Q: The target is a penicillin-binding C-terminal domain-containing protein from Betaproteobacteria.

Target sequence: MKLITEEEAKAPNLQVPTTRAITRGPGISLQTPLEVSAKSFAFKLAFEPRGGAKIDASSIKFEYLKQPIVDLTARFKPGLNGNTLELAQASVPVGTHPIRVWVRDSEGREAQTTIQLTAK

Starting nanobody: QVQLVESGGGLVQAGDSLTLSCAASGRTYNTRFMGWFRQHPGKEREFVASISLGGGIIYYADSVKGRFTISRDDVKNMVYLQMNSLKPEDTAVYYCAATTLINYPTHPEDYKYWGQGTQVTVSS

Co-folded model of the target and the binder:
């Protein structure tokens, strides 16, 4: 599954300031190795709900932080199963790719973070 | 399963320096932050410092900024805490910890793997 095209990767990065959440939403666990092979790698990410809350699967979004922003949600969503997102054979261009992930739980708590996906 | 082992604690005098080391083993490729926490007698664990895999993102508690430096060697799976200008209030058991979470690097409840702790005692 090609997650990012060569043409998309050429665009300039969008710089987004980090902000602190007032309430602590779901945890985001990235279970992908430190470096991945650009041609083919396994992508694995898990959402960790807090307390008795549940992950709102429809809230999950992935954005490639380029100018303009590219919505990657449809490219990632096939890997979603419960709270775990896994793509067995993903590909991206060589380089480091800023991907923002959003998630909300059943109590309305939101989390977002930017993944710096590095591929060689 | 990640195992963490601290070393380097001891008794020092106020103003001294000390380096703590943390050796990680097991499935370390999934640890996205490693950090140091400390526990004063009768108190809950408090955040000291954390560092991301690759070393690009670092956090410090306000009480240690400018005095403590966290670093890591990802090849050796080591994390270090250089503690300078130590004060009696730095006396605590220091714990190395690791988390797979990428979005909450300063809260002890979000760290899943913990070392046994190493005592640091700073005398006046």
């Amino acid at each position: 599954m090609k997650l990012i095209t060569e043409e998309e990767a050429k665009a300039p990065n969008l710089q987004v300031p980090t902000t602190r959440a007032i309430t602590r939403g779901p945890g985001i666990s990235l279970q992908t190795p430190l470096e991945v092979s650009a041609k083919s790698f396994a992508f694995k990410l898990a959402f960790e709900p807090r307390g008795g809350a549940k992950i709102d699967a429809s809230s999950i979004k992935f954005e490639y932080l380029k100018q303009p922003i590219v919505d990657l949600t449809a490219r990632f969503k096939p890997g979603l199963n419960g709270n775990t997102l896994e793509l067995a054979q993903a590909s991206v261009p060589v380089g480091t790719h800023p991907i923002r992930v959003w998630v909300r739980d059943s109590e309305g708590r939101e989390a977002q973070t930017t993944i710096q996906l590095t591929a060689k | 399963q990640v195992q963490l082992v601290e070393s380097g604690g001891g008794l020092v005098q106020a103003g001294d320096s000390l380096t703590l080391s943390c050796a990680a083993s097991g499935r370390t490729y999934n640890t996205r932050f490693m950090g140091w926490f400390r526990q004063h007698p009768g108190k809950e664990r408090e955040f000291v410092a954390s560092i991301s895999l690759g070393g690009g993102i670092i956090y410090y508690a306000d009480s240690v900024k400018g005095r403590f430096t966290i670093s890591r060697d990802d090849v050796k799976n080591m994390v270090y805490l250089q503690m300078n200008s130590l004060k009696p209030e730095d006396t605590a058991v220091y714990y190395c910890a690791a988390t797979t979470l990428i979005n909450y690097p300063t809260h002890p409840e979000d760290y899943k793997y913990w070392g046994q702790g190493t005592q640091v005692t700073v005398s006046s």

A: All structures and outcomes here are computed, and none has been confirmed by experiment.

Q: Numbering each chain sequentially, what does R32->K in the binder's CDR1 do?

A: Predicted binding is improved, and this mutant becomes the current lead. Lysine keeps arginine's hydrogen bonds to the backbone of target L30 and T32, still lies against L30, and adds contact with L34. Binder Y29 also settles against target T32 and P33, and binder I102 gains a backbone hydrogen bond to T113. The slimmer lysine tip may allow a closer fit.

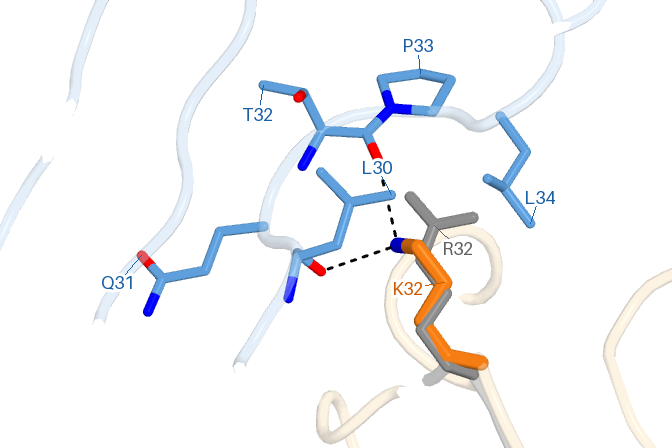
R32->K beside target L30 to L34, with the old side chain gray, the new one orange and target residues blue. The close-ups each come from a single predicted structure, whose polar contacts are dashed; only those that persist from model to model count as bonds in the text.

Q: What about L53->M in CDR2 with H107->E in CDR3?

A: Computed binding goes down sharply. L53 grazes target L34, whereas methionine finds no steady partner. Glutamate replaces histidine's hydrogen bond to target R24 with a salt bridge. That looks chemically reasonable, so the contacts hardly explain the drop, and neither mutation can be blamed alone.

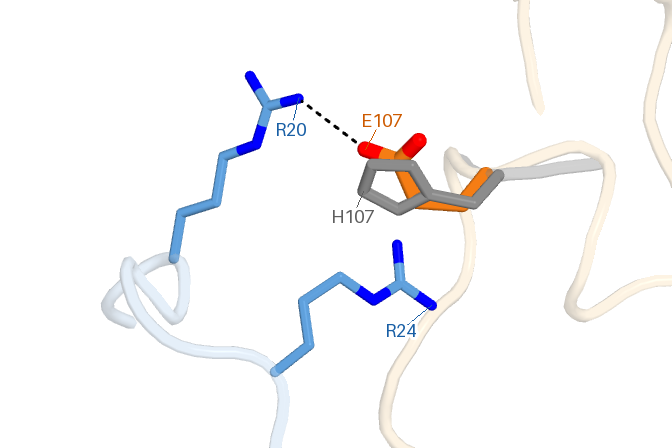
H107->E with target R20 and R24.

Q: And L101->W in CDR3?

A: It is predicted to boost binding and is carried forward. Leucine rests on target G27, I28 and S29. Tryptophan gives up I28 but reaches E48 and R50 and hydrogen-bonds to E48. A broad ring with an NH donor plausibly suits this flat, partly charged surface, even though binder Y104 loses contact with G27 and R50.

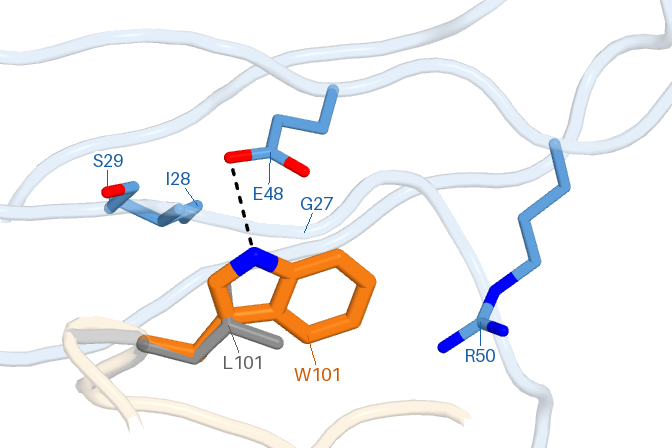
L101->W with target G27, I28, S29, E48 and R50.

Q: How does L53->G fare in CDR2?

A: This mutant is far less likely to bind, by the model. The light touch on target L34 disappears, and binder Y29 leaves T32 and P33, although CDR3 gains contacts with G27 and T113. Leucine may help hold the neighboring loops in place, a job glycine has no side chain for.

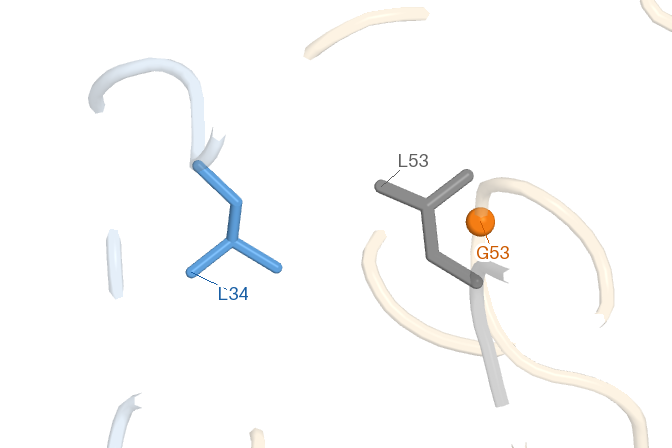
L53->G with target L34.

Q: What happens with Y29->F in CDR1 and D110->G in CDR3?

A: Predicted binding is greatly reduced. Phenylalanine does not keep tyrosine's hold on target T32 and P33, and glycine forfeits the salt bridges to R24 and R50. Binder K32 and T100 also lose hydrogen bonds to the L30 backbone, while Y104 shifts toward target I22 and T23. The pose seems to slip, through either mutation or both.

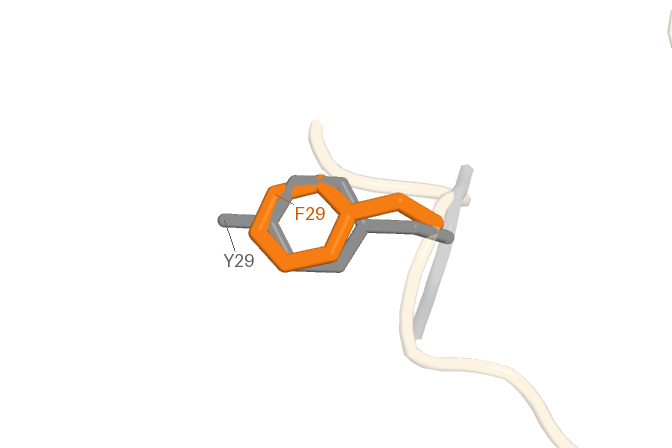
Y29->F with the old binder laid onto the new pose and no target residue close enough to draw.

Q: And E109->D with D110->L, both in CDR3?

A: The pair is far inferior by the score, and the model cannot place the binder with confidence. In the current lead, both acids pair with target R24, and D110 also with R50. Shortening one and making the other hydrophobic probably leaves those arginines poorly matched.

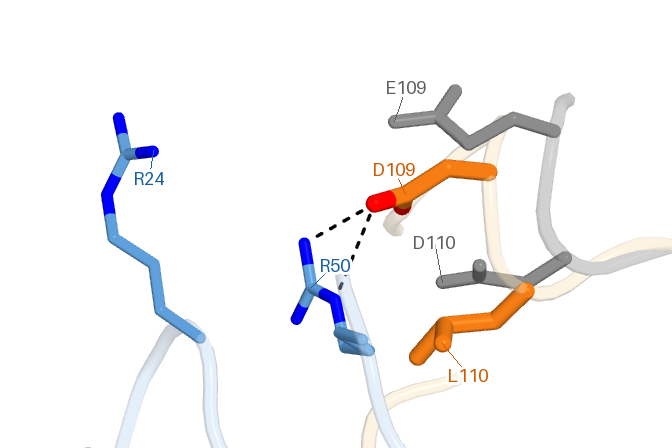
E109->D and D110->L with target R24 and R50.

Q: What does W101->N do in CDR3?

A: Computed binding goes down. Asparagine only brushes target G27, I28, S29 and E48, losing tryptophan's broad coverage and hydrogen bond. Binder D110 also ends up near E48, where like charges repel. Polarity alone apparently cannot replace the ring.

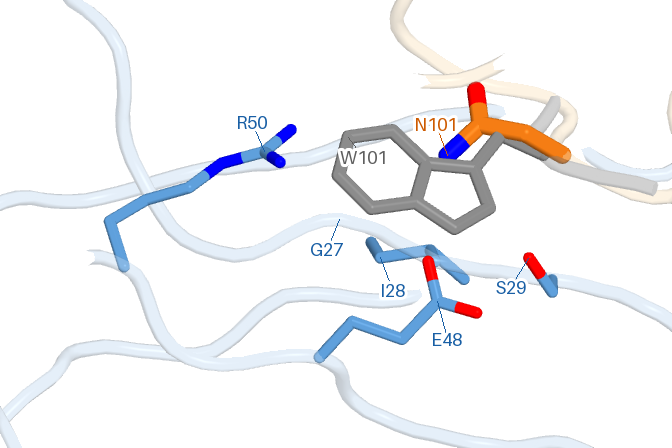
W101->N with target G27, I28, S29, E48 and R50.

Q: How about I102->V with H107->E, both in CDR3?

A: This mutant is more likely to bind, by the model, and takes over as the current lead. Valine retains isoleucine's backbone hydrogen bonds to target I28 and T113 and its packing against I28, T113 and I115. Position 107 trades contact with target R24 for a faint touch on R50. Binder N103 gains T113, while Y104 leaves R24 and G25.

The contacts give no clear reason for the gain, and neither mutation is isolated. H107->E has now appeared in both a losing and a winning pair, so its own effect remains uncertain.

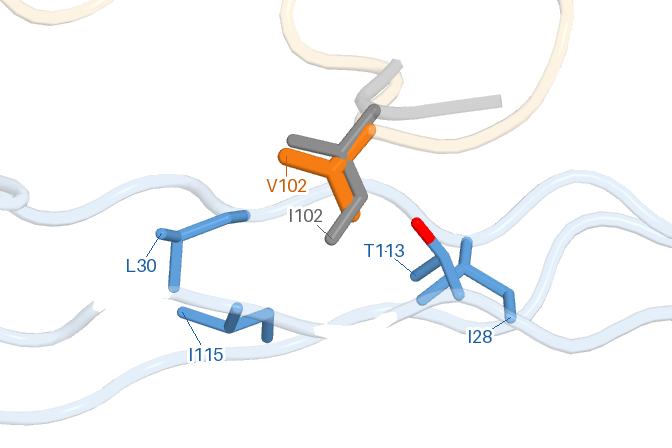
I102->V with target I28, L30, T113 and I115.

Q: What comes of T100->Y in CDR3?

A: It is predicted to diminish binding greatly. The backbone hydrogen bond with target L30 survives, but threonine's hydrogen bond to S29 gives way to a ring lying against S29 and Q31. The lost bond, the added bulk or both may be responsible.

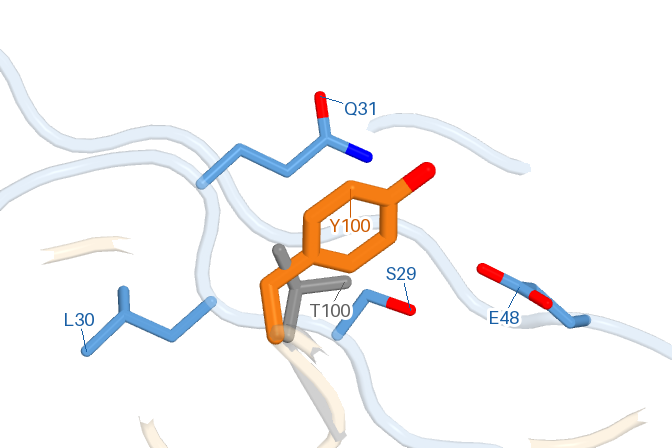
T100->Y with target S29, L30, Q31 and E48.

Q: And K32->R, restoring the original CDR1 residue?

A: Predicted binding falls steeply. Arginine still touches target L30 and bonds to the T32 backbone, but loses the L30 hydrogen bond and the L34 contact. Binder Y29 leaves T32 and V102 leaves I115, despite a new salt bridge from binder E107 to R24. Lysine is thus preferred in two backgrounds, which points to shape, since the charge is the same.

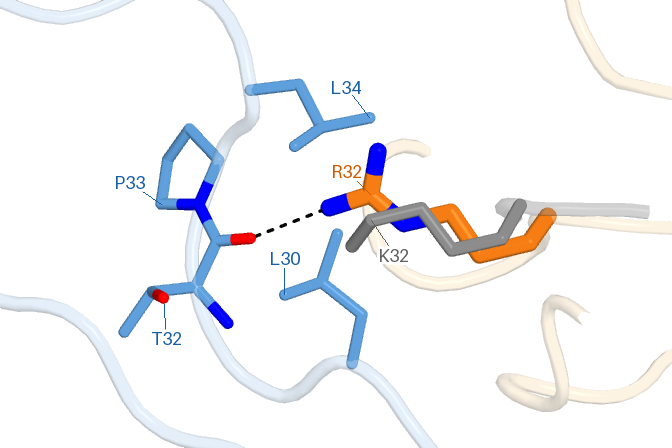
K32->R with target L30, T32, P33 and L34.

Q: What about N103->E with E109->G in CDR3?

A: Computed binding drops a long way, and no reliable pose emerges. N103 hydrogen-bonds to the backbone of target P26 and I28 and nestles against G27, I28 and T113. Glutamate is longer and cannot donate hydrogen bonds from its side chain. Glycine meanwhile removes the acid that pairs with target R50 in the current lead. Either change could matter.

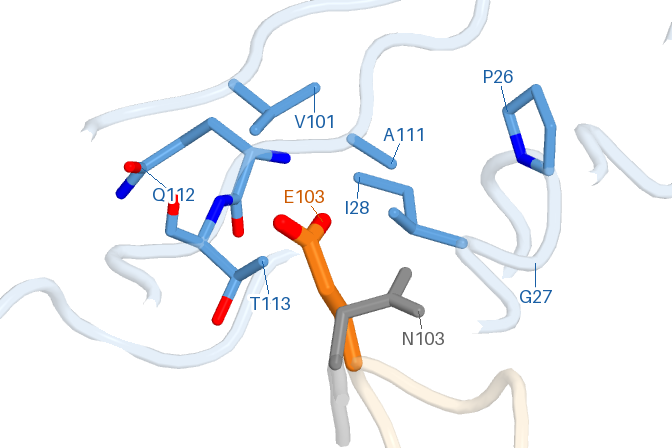
N103->E laid onto the earlier design's pose, with target P26, G27, I28, V101, A111, Q112 and T113.

Q: How do T100->V and W101->Y fare together in CDR3?

A: They are much inferior by the score, and the binder's placement is uncertain. Valine has threonine's shape but lacks the hydroxyl for bonding to target S29, and tyrosine offers a smaller ring to the surface from G27 to R50. Their effects cannot be separated here.

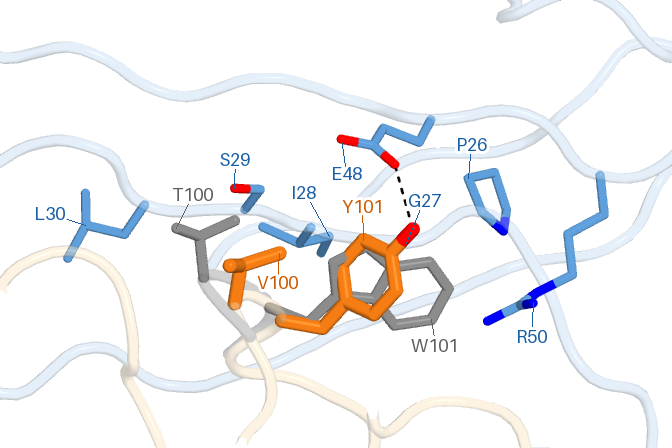
T100->V and W101->Y with target P26 to L30, E48 and R50.

Q: And W101->Y alone?

A: Predicted binding is strongly reduced. Tyrosine still covers target G27, S29 and E48 and hydrogen-bonds to E48, but misses R50. Binder Y104 regains R24 and G25 without rescuing the result. Leucine, asparagine and tyrosine all lack the R50 contact, so tryptophan's reach may be its advantage.

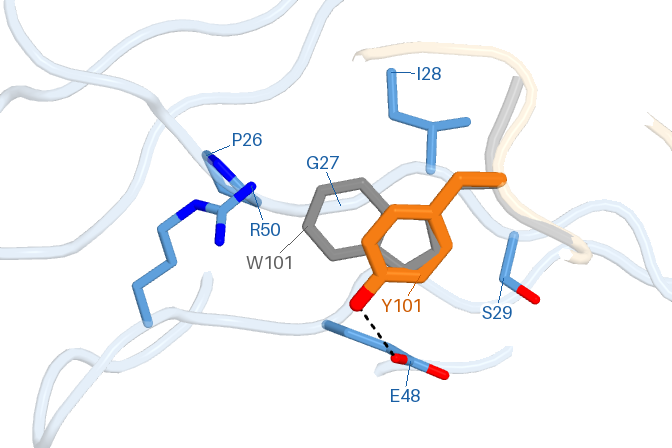
W101->Y with target P26 to S29, E48 and R50.

Q: What does V102->E do in CDR3?

A: The mutant is much less likely to bind, by the model, which finds no dependable arrangement. Valine sits against target I28, T113 and I115. Putting a charge into this largely hydrophobic patch probably costs hydration without supplying a partner.

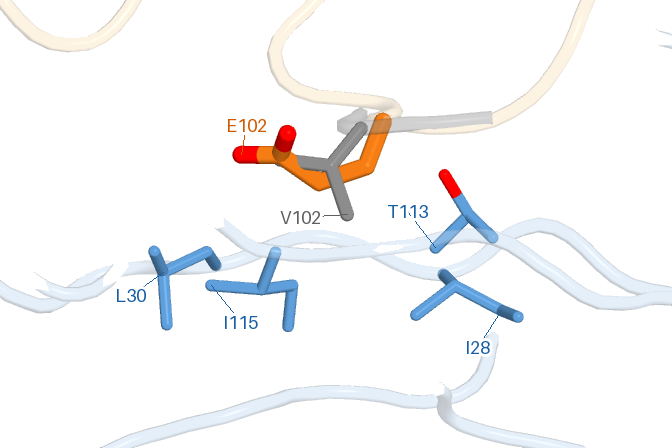
V102->E with target I28, L30, T113 and I115.

Q: And T100->S with D110->E in CDR3?

A: Computed binding goes down heavily, with no trustworthy pose. Serine keeps a hydroxyl that could meet target S29, and glutamate keeps the charge that pairs with R50. The lost methyl or the longer acid may disturb a precise geometry, but there are no reliable contacts to confirm this.

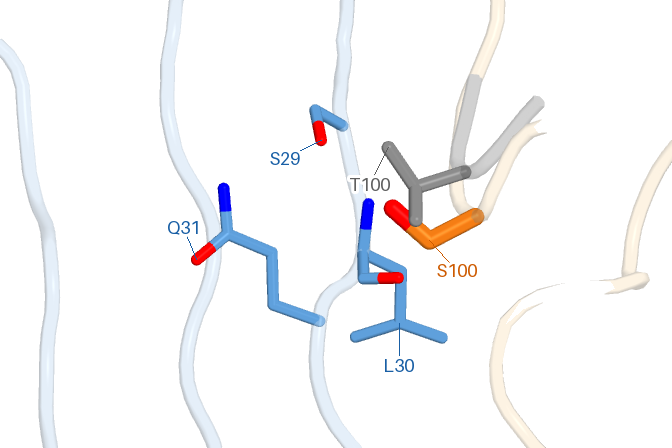
T100->S laid onto the earlier design's pose, with target S29, L30 and Q31.

Q: What about Y29->R in CDR1?

A: It is predicted to diminish binding. Tyrosine lies against target T32 and P33, while arginine only skims P33. A flexible, charged chain probably covers proline less well than this ring does.

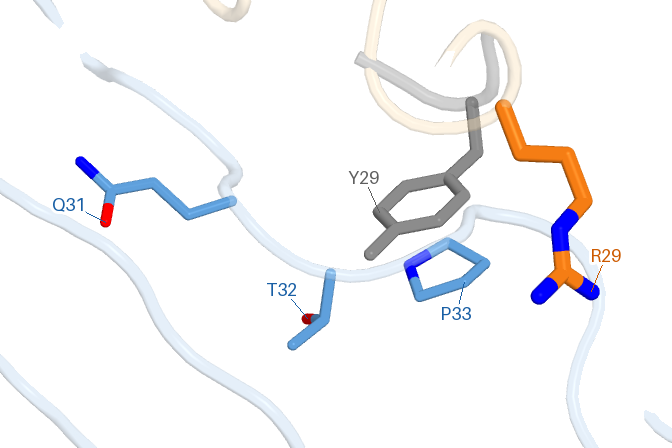
Y29->R with target Q31, T32 and P33.

Q: Which design is best overall?

A: The one carrying R32->K, L101->W, I102->V and H107->E. Its predicted binding is far better than the starting design's, and its interface is modelled with confidence.

Final sequence: QVQLVESGGGLVQAGDSLTLSCAASGRTYNTKFMGWFRQHPGKEREFVASISLGGGIIYYADSVKGRFTISRDDVKNMVYLQMNSLKPEDTAVYYCAATTWVNYPTEPEDYKYWGQGTQVTVSS

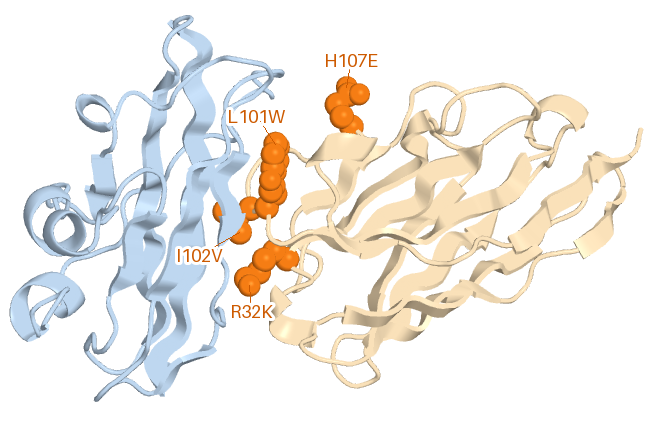
The whole final complex, with the target pale blue, the binder pale orange and side chains that differ from the start as orange spheres.

Q: What does this target want from a binder?

A: The predictions favor a CDR3 that runs along the target's G27 to L30 strand, bonding to its backbone through binder positions 100, 102 and 103. They favor threonine at 100 for target S29, tryptophan at 101 spanning G27 to R50, and a branched hydrophobic residue at 102 against I28, T113 and I115. In CDR1 they prefer lysine at 32 for the L30 and T32 backbone and tyrosine at 29 over P33.

Binder N103, and the acids E109 and D110 that meet target R50, look worth keeping, though they change only in paired mutants. Binder K112 pairs with target E48 but is untested.

The predictions disfavor tyrosine at 100, smaller side chains at 101, glutamate at 102, arginine at 29 or 32, and replacing binder L53, despite how little it touches the target.